The target is a DUF2384 domain-containing protein from Desulfovibrionales.

Target sequence: MENVTAELEAFVSGWDSCDAKAAFLLFRQTLETVNGVNLDFKARPGITYSLRGAHPAQQGRDLFALIDVIDDDPEQRWLSVCFYDDLVSDEQELGDWVPGGLMGEDARCFNVDEADEELVAYVVERIREAGAGAAK

Starting minibinder sequence: RSAREQFEEIFLEAAARHLPEYAEVAYKLYQSMLRPLDRNPGMSPEGQAALVERYRRLVAALDEETAEELRR

Backbone model:
Amino acid sequence: MENVTAELEAFVSGWDSCDAKAAFLLFRQTLETVNGVNLDFKARPGITYSLRGAHPAQQGRDLFALIDVIDDDPEQRWLSVCFYDDLVSDEQELGDWVPGGLMGEDARCFNVDEADEELVAYVVERIREAGAGAAK
Amino acid sequence: RSAREQFEEIFLEAAARHLPEYAEVAYKLYQSMLRPLDRNPGMSPEGQAALVERYRRLVAALDEETAEELRR
């Protein structure tokens, strides 16, 4: 919907360039490539900005990927990118388990806060993997 | 009690309030509190207390948002 895009662009335009922003934009771009994806964006200034991807084929789930910008310190934002555990294979064990899960189901999050090209690429592939799983 | 123990206690109480979406956010904020604590191992007791109070305020903001949604 146009309102989701407008809110997201307003957030991005007010965010100064940094490694976390560059990673966020790449993850957003990746999420947008998932055929059939529905985007949702929830702004909680000073807490989190949450970009979510969902697919209409999913049953009982409202998302397949959660790209959170942690904003408790706007000068040191970092990213928490989360997936249900059954949608991704984390063979390098780079993700953390989410206590209590994501909406009550087992999930893991990947923490991204600096220019680590390998980690960023790894997370990009997890977004693609989760999107493909969600579409089935 | 240490700052870490206080963060953990605050998080566990927030998680027990049966709001999974907000428990997840409280967890991520908890992780965010550990960053300045870990980067400054010489942080004063006053600095640590301020950080704990900051986390309490963040969790309270989540509780208020939840209460507003439940009233709908």

All structures and shifts in binding described here come from computation, not from experiment.

## Mutant 1

What happens when the binder's helix 2 takes both S32Y and R35V?

Result: A large loss is predicted, and the starting design remains the parent. Binder S32 hydrogen-bonds to target D72 and W78, while binder R35 lies against W78 and forms a salt bridge with target D113. The mutant cannot be placed reliably on the target. Tyrosine may crowd a small polar site, and valine cannot pair with a charge, but their effects are not separated.

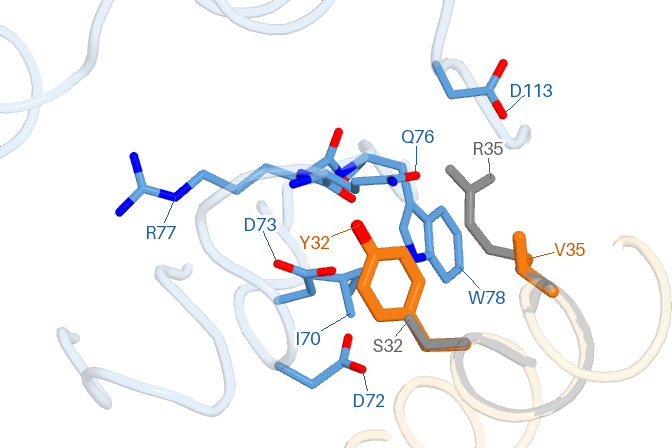
S32Y and R35V laid onto the parent's pose, with old side chains gray, new ones orange and target residues, including D72, W78 and D113, blue. In every panel, a dashed line is a polar contact in that particular model; the text follows the consensus of the predictions, so the two can differ.

## Mutant 2

Does removing a hydroxyl from helix 2 with Y27F matter?

Result: The change is predicted to be tolerated, and the parent stays. Phenylalanine keeps tyrosine's contact with target P99 and adds neighboring V98, suggesting that this nonpolar stretch of loop has little need for the hydroxyl.

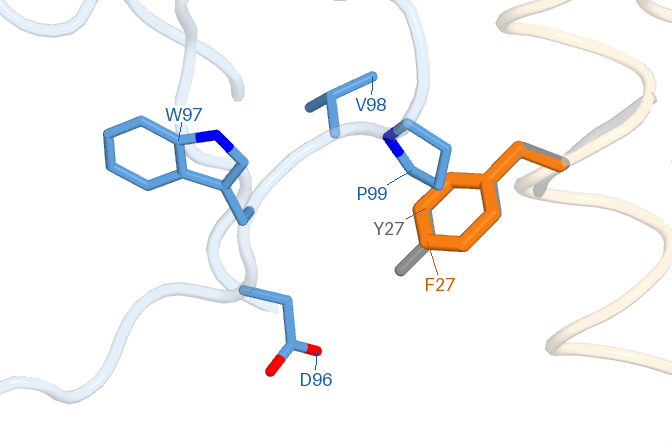
Y27F beside target V98 and P99.

## Mutant 3

How does L29D, which puts an acid on helix 2, fare?

Result: It ranks far lower and is dropped. Binder L29 rests against I47 on a target strand, whereas the mutant has no dependable docked arrangement. Burying a negative charge beside that hydrophobic side chain is probably costly.

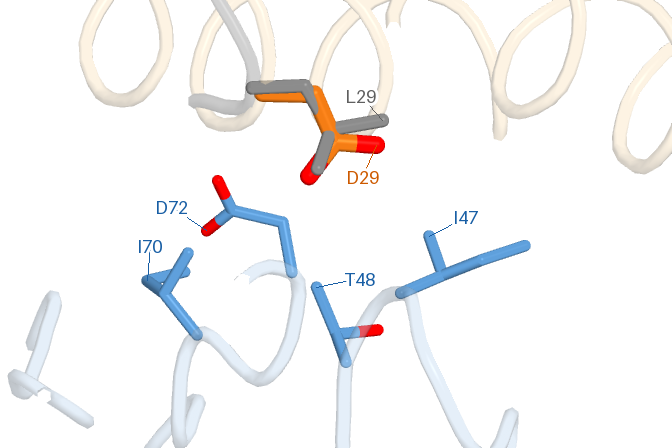
L29D with target I47, T48, I70 and D72.

## Mutant 4

What do E21Y and Y27L do together on helix 2?

Result: The modelled interaction gets much weaker, so neither is kept. Binder E21 forms salt bridges with target K42, R44 and R52. Tyrosine trades these for a hydrogen bond to target S50 and packing against R52 and L66. At binder position 27, leucine leaves target P99 and only grazes V98. Either change could account for the loss.

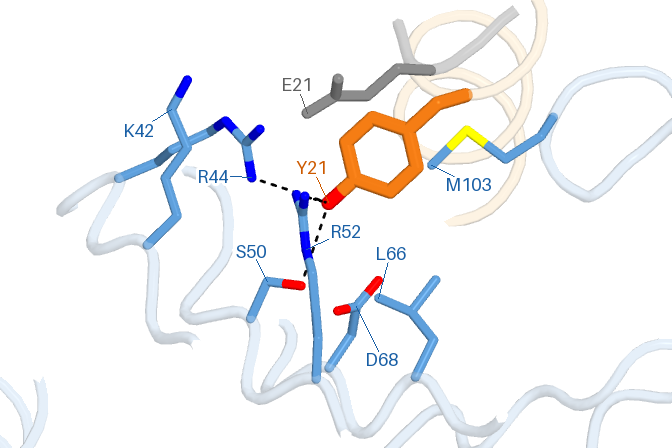
E21Y among target K42, R44, S50 and R52.

## Mutant 5

What if position 29 takes histidine, as L29H?

Result: The ranking is essentially unchanged, and the parent keeps leucine. Histidine preserves the packing against target I47 and adds a hydrogen bond to its backbone. Set beside L29D, this suggests that the site accepts some polarity if the side chain can still cover I47.

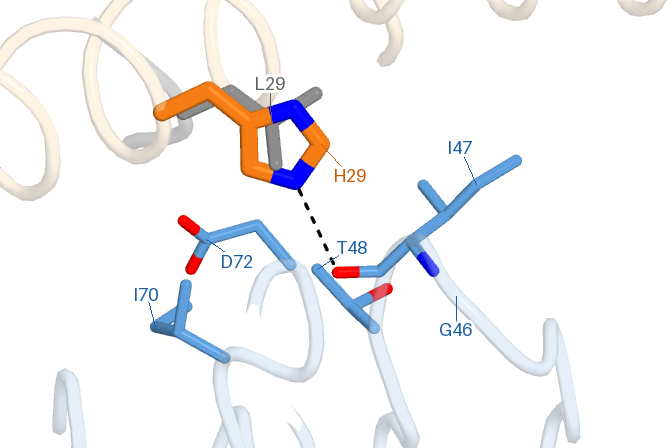
L29H near target G46, I47 and T48.

## Mutant 6

Does exchanging one positive residue for another, R54K on helix 3, make a difference?

Result: It brings a predicted gain, and this mutant becomes the parent. Both residues form a salt bridge with D72 in a target loop and hydrogen-bond to its backbone. Lysine also packs against D72, so a closer fit may be the reason.

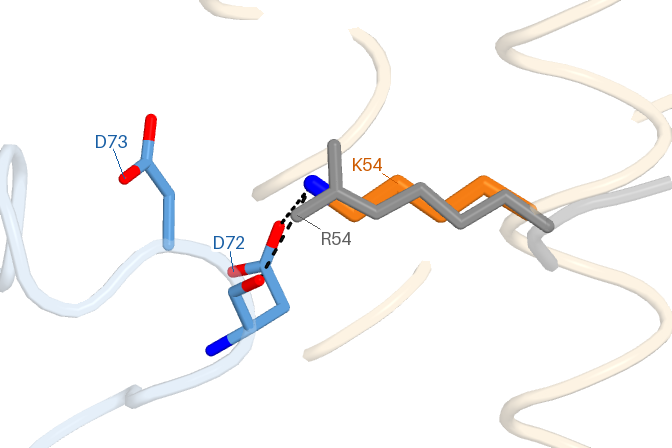
R54K beside target D72 and D73.

## Mutant 7

What follows from pairing K28T on helix 2 with the reversal K54R?

Result: The pair is predicted to be very damaging and is discarded. Binder K28 reaches across target D68, I70 and S80, forming a salt bridge with D68. The shorter, neutral threonine hydrogen-bonds to D68 but loses the charge pairing and the S80 contact. Binder R54 gives up lysine's packing on target D72 and undoes the previous gain, so K28T cannot take all the blame.

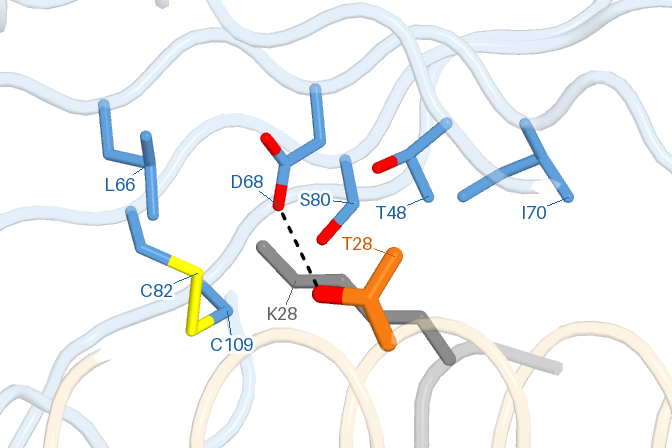
K28T facing target D68, I70 and S80.

## Mutant 8

How does the binder respond to E24L on helix 2?

Result: It ranks about level with the parent, which is retained. Binder E24 sits close to the like charge of target D68, while leucine removes that pairing and contacts target V98. The chemistry looks favorable, yet no clear predicted benefit follows.

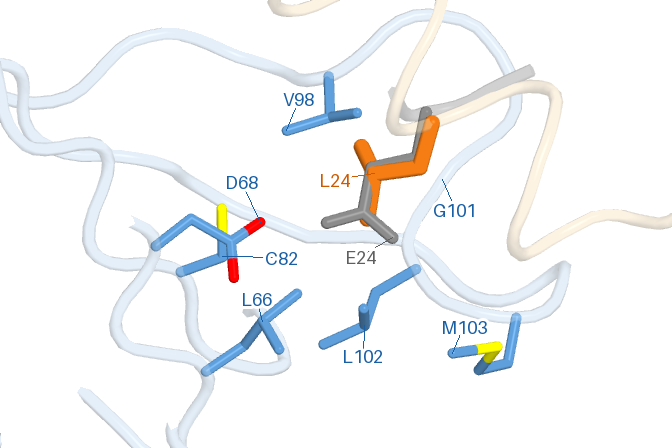
E24L near target D68 and V98.

## Mutant 9

What is the effect of shifting a side-chain branch with L58I on helix 3?

Result: The modelled interaction weakens, so leucine stays. Both isomers touch target D72, but binder M33 and K54 stop packing against it in the mutant. Branching nearer the backbone may disturb the fit around this loop.

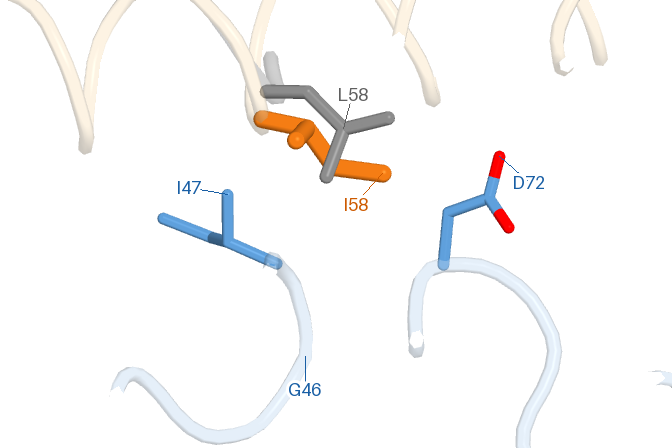
L58I with target G46, I47 and D72.

## Mutant 10

What does E21L do on its own?

Result: It gives a predicted loss and is set aside. In the parent, binder E21 pairs with target R44 and R52 and lies against M103. Leucine merely brushes M103, which supports the idea that these basic strand residues favor an acidic partner.

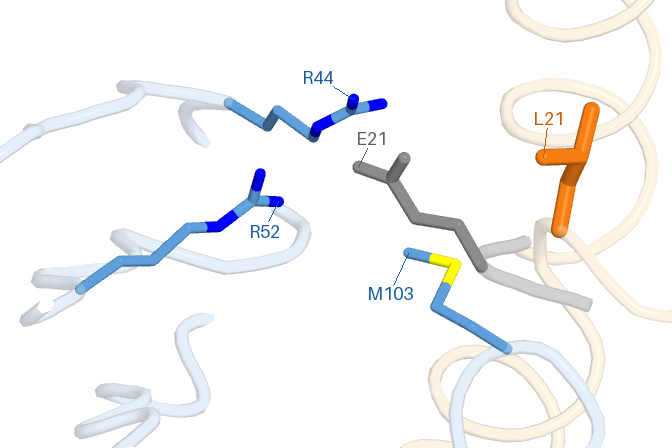
E21L beside target R44, R52 and M103.

## Mutant 11

What happens when E24L is combined with P36T, also on helix 2?

Result: The pair is predicted to be advantageous, and both changes enter the parent. Binder L24 removes the like charge near target D68 and lightly touches L66, V98, G101 and L102. Since E24L alone made little difference, P36T appears to matter, by itself or in combination. Neither proline nor threonine there holds a steady target contact. Replacing a helix-straining proline might help, but the contacts cannot show that.

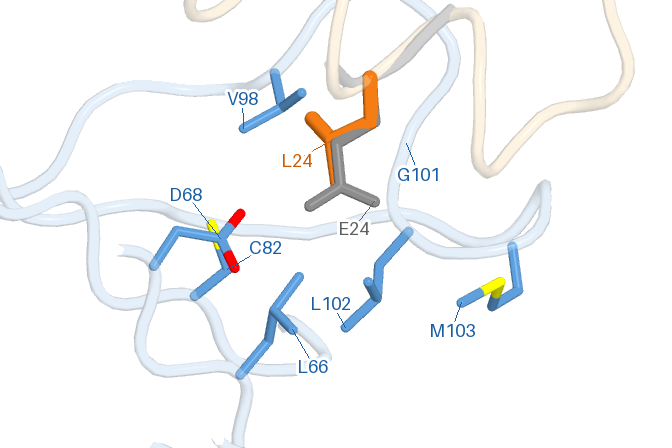
E24L among target L66, D68, V98, G101 and L102.

## Mutant 12

How do two larger side chains on helix 2, P20H and V25W, perform?

Result: The mutant ranks lower and is not carried forward. Binder H20 keeps proline's contact with target M103 and adds G104. Binder V25 only skims the target, whereas tryptophan presses against target R44, T48 and D68 and hydrogen-bonds to D68. Binder E65 loses its salt bridge to target K42, but the cause of the drop is unclear. Added contacts need not improve a design.

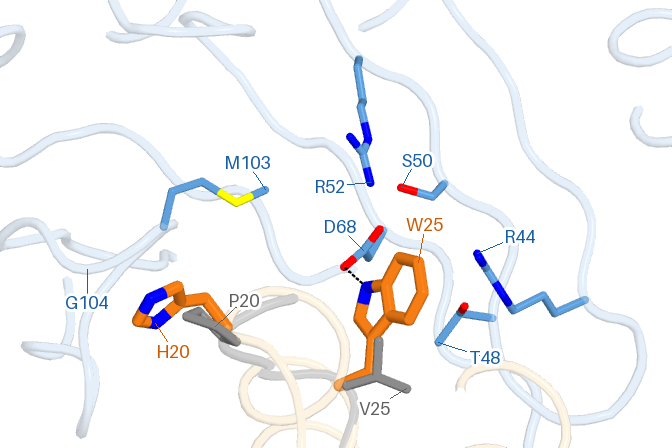
P20H and V25W with target R44, T48, D68, M103 and G104.

## Mutant 13

What comes of removing a charge from helix 2 with R35M?

Result: The prediction hardly moves, and the parent keeps arginine. Methionine loses the salt bridge to target D113 but lies against both D113 and W78. A long side chain that covers W78 may matter more here than charge.

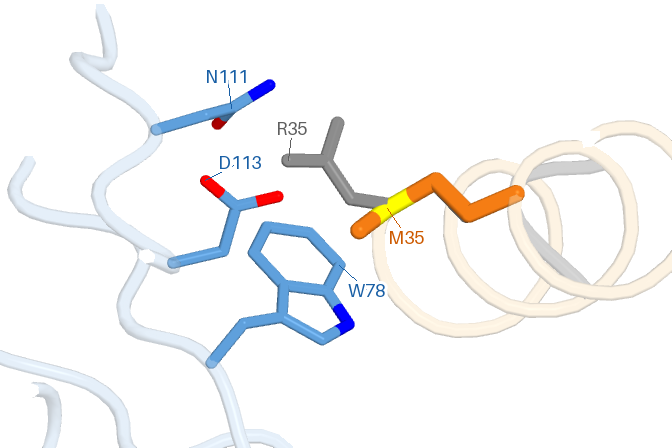
R35M beside target W78, N111 and D113.

## Mutant 14

Where does Y22Q, an amide in place of a ring on helix 2, rank?

Result: It ranks higher and becomes the parent. Tyrosine makes only glancing contact with target R44, and glutamine makes no lasting contact. Elsewhere, binder R35 gains packing against target D113. The effect may be indirect, as the contacts at position 22 do not explain it.

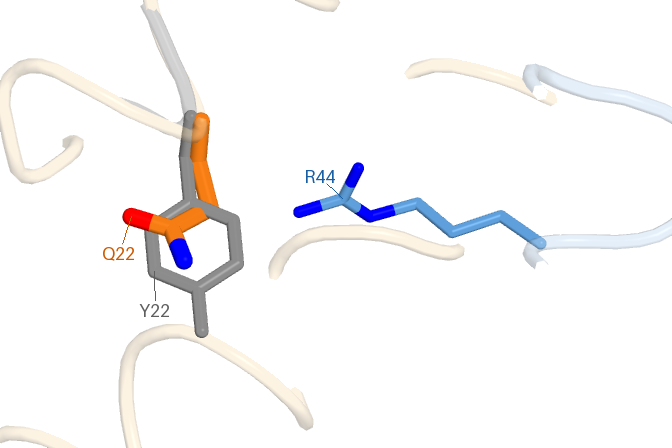
Y22Q near target R44.

## Mutant 15

What do R39Y on helix 2 and K54A on helix 3 do jointly?

Result: They are predicted to be damaging, and the parent stands. Binder R39 forms a salt bridge with target D113, which tyrosine scarcely reaches. Alanine loses all of binder K54's contacts with target D72. Each change takes a positive partner from an acidic loop residue, so both may contribute.

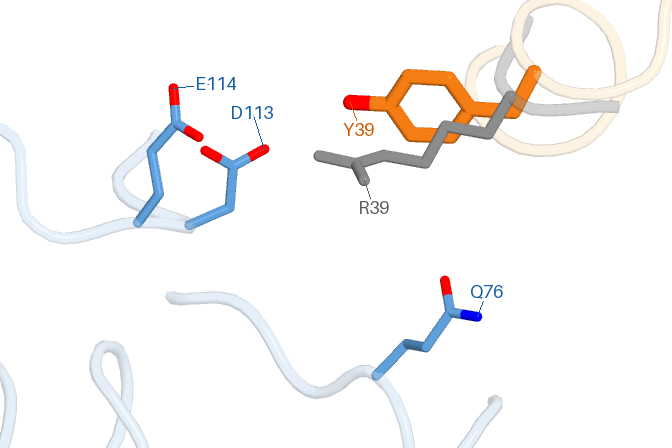
R39Y with target Q76, D113 and E114.

## Mutant 16

How does a branched aliphatic side chain fare at position 27, as Y27I?

Result: A loss is predicted, so tyrosine stays. Isoleucine still touches target P99, so contact alone does not explain the drop. Given that phenylalanine is tolerated, a flat aromatic face probably suits the proline ring better.

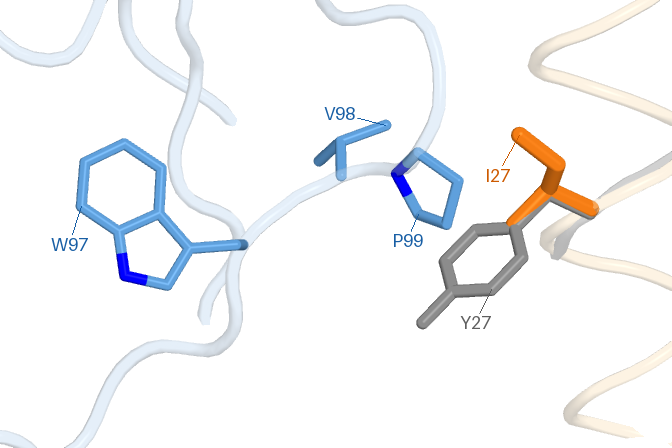
Y27I beside target W97, V98 and P99.

## Mutant 17

What happens when E21L comes with L62F on helix 3?

Result: The modelled interaction becomes far weaker, and neither change is adopted. Binder L21 again lacks the salt bridges to target R44 and R52. Binder F62 packs against target R44 and I47, which leucine only grazed, while binder L29 loses its contact with I47. E21L ranked lower in an earlier parent, and phenylalanine may add to the cost by displacing neighbors, though it is not tested alone.

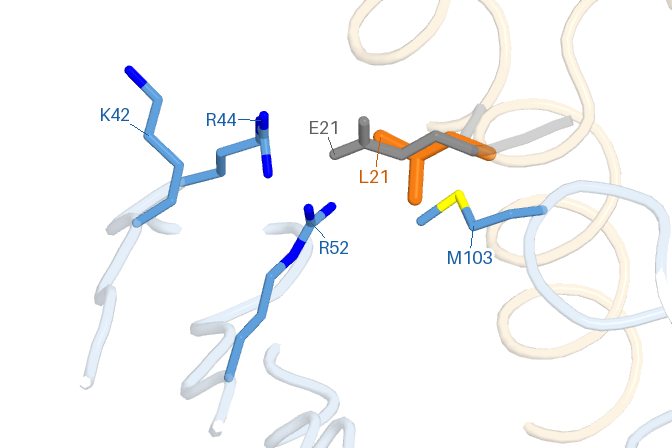
E21L among target K42, R44, R52 and M103.

## What the predictions favor

The best design is mutant 14, which carries Y22Q, E24L, P36T and R54K. It ranks far above the start, and its interface is predicted with confidence.

Final sequence: RSAREQFEEIFLEAAARHLPEQALVAYKLYQSMLRTLDRNPGMSPEGQAALVEKYRRLVAALDEETAEELRR

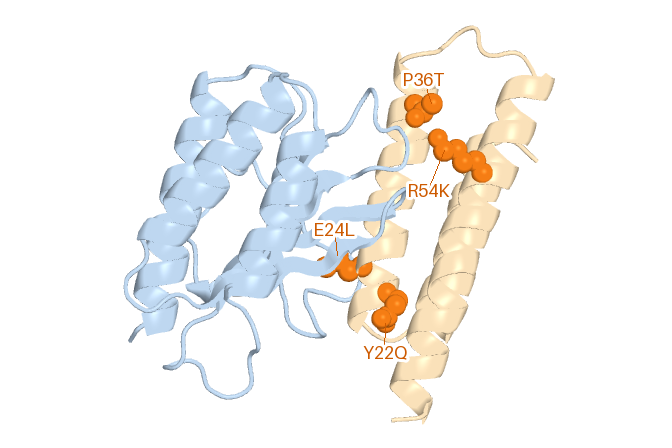
The final complex, with the target pale blue, the binder pale orange and side chains that differ from the start as orange spheres.

Binder helix 2 carries most of the modelled interface, supported by helix 3. The predictions favor matched charges: an acid at binder position 21 for target R44 and R52, and lysine at binder position 54 for target D72. Binder K28, R39 and E65 also pair with target D68, D113 and K42/R44, respectively, although no single change tests them.

For packing, the predictions favor an aromatic ring at binder position 27 against target P99, leucine or histidine at 29 against target I47, and a long side chain at 35 over target W78. A small hydrogen-bonding residue probably suits binder position 32. Glutamine at 22 is favored, as is leucine at 24 together with threonine at 36, even though positions 22 and 36 make no steady target contact.

In the binder, the predictions argue against removing the acid at 21, putting aspartate at 29, or using isoleucine at 27 or 58. Extra bulk at 20, 25, 32 or 62 also deserves caution, although that evidence comes only from paired changes.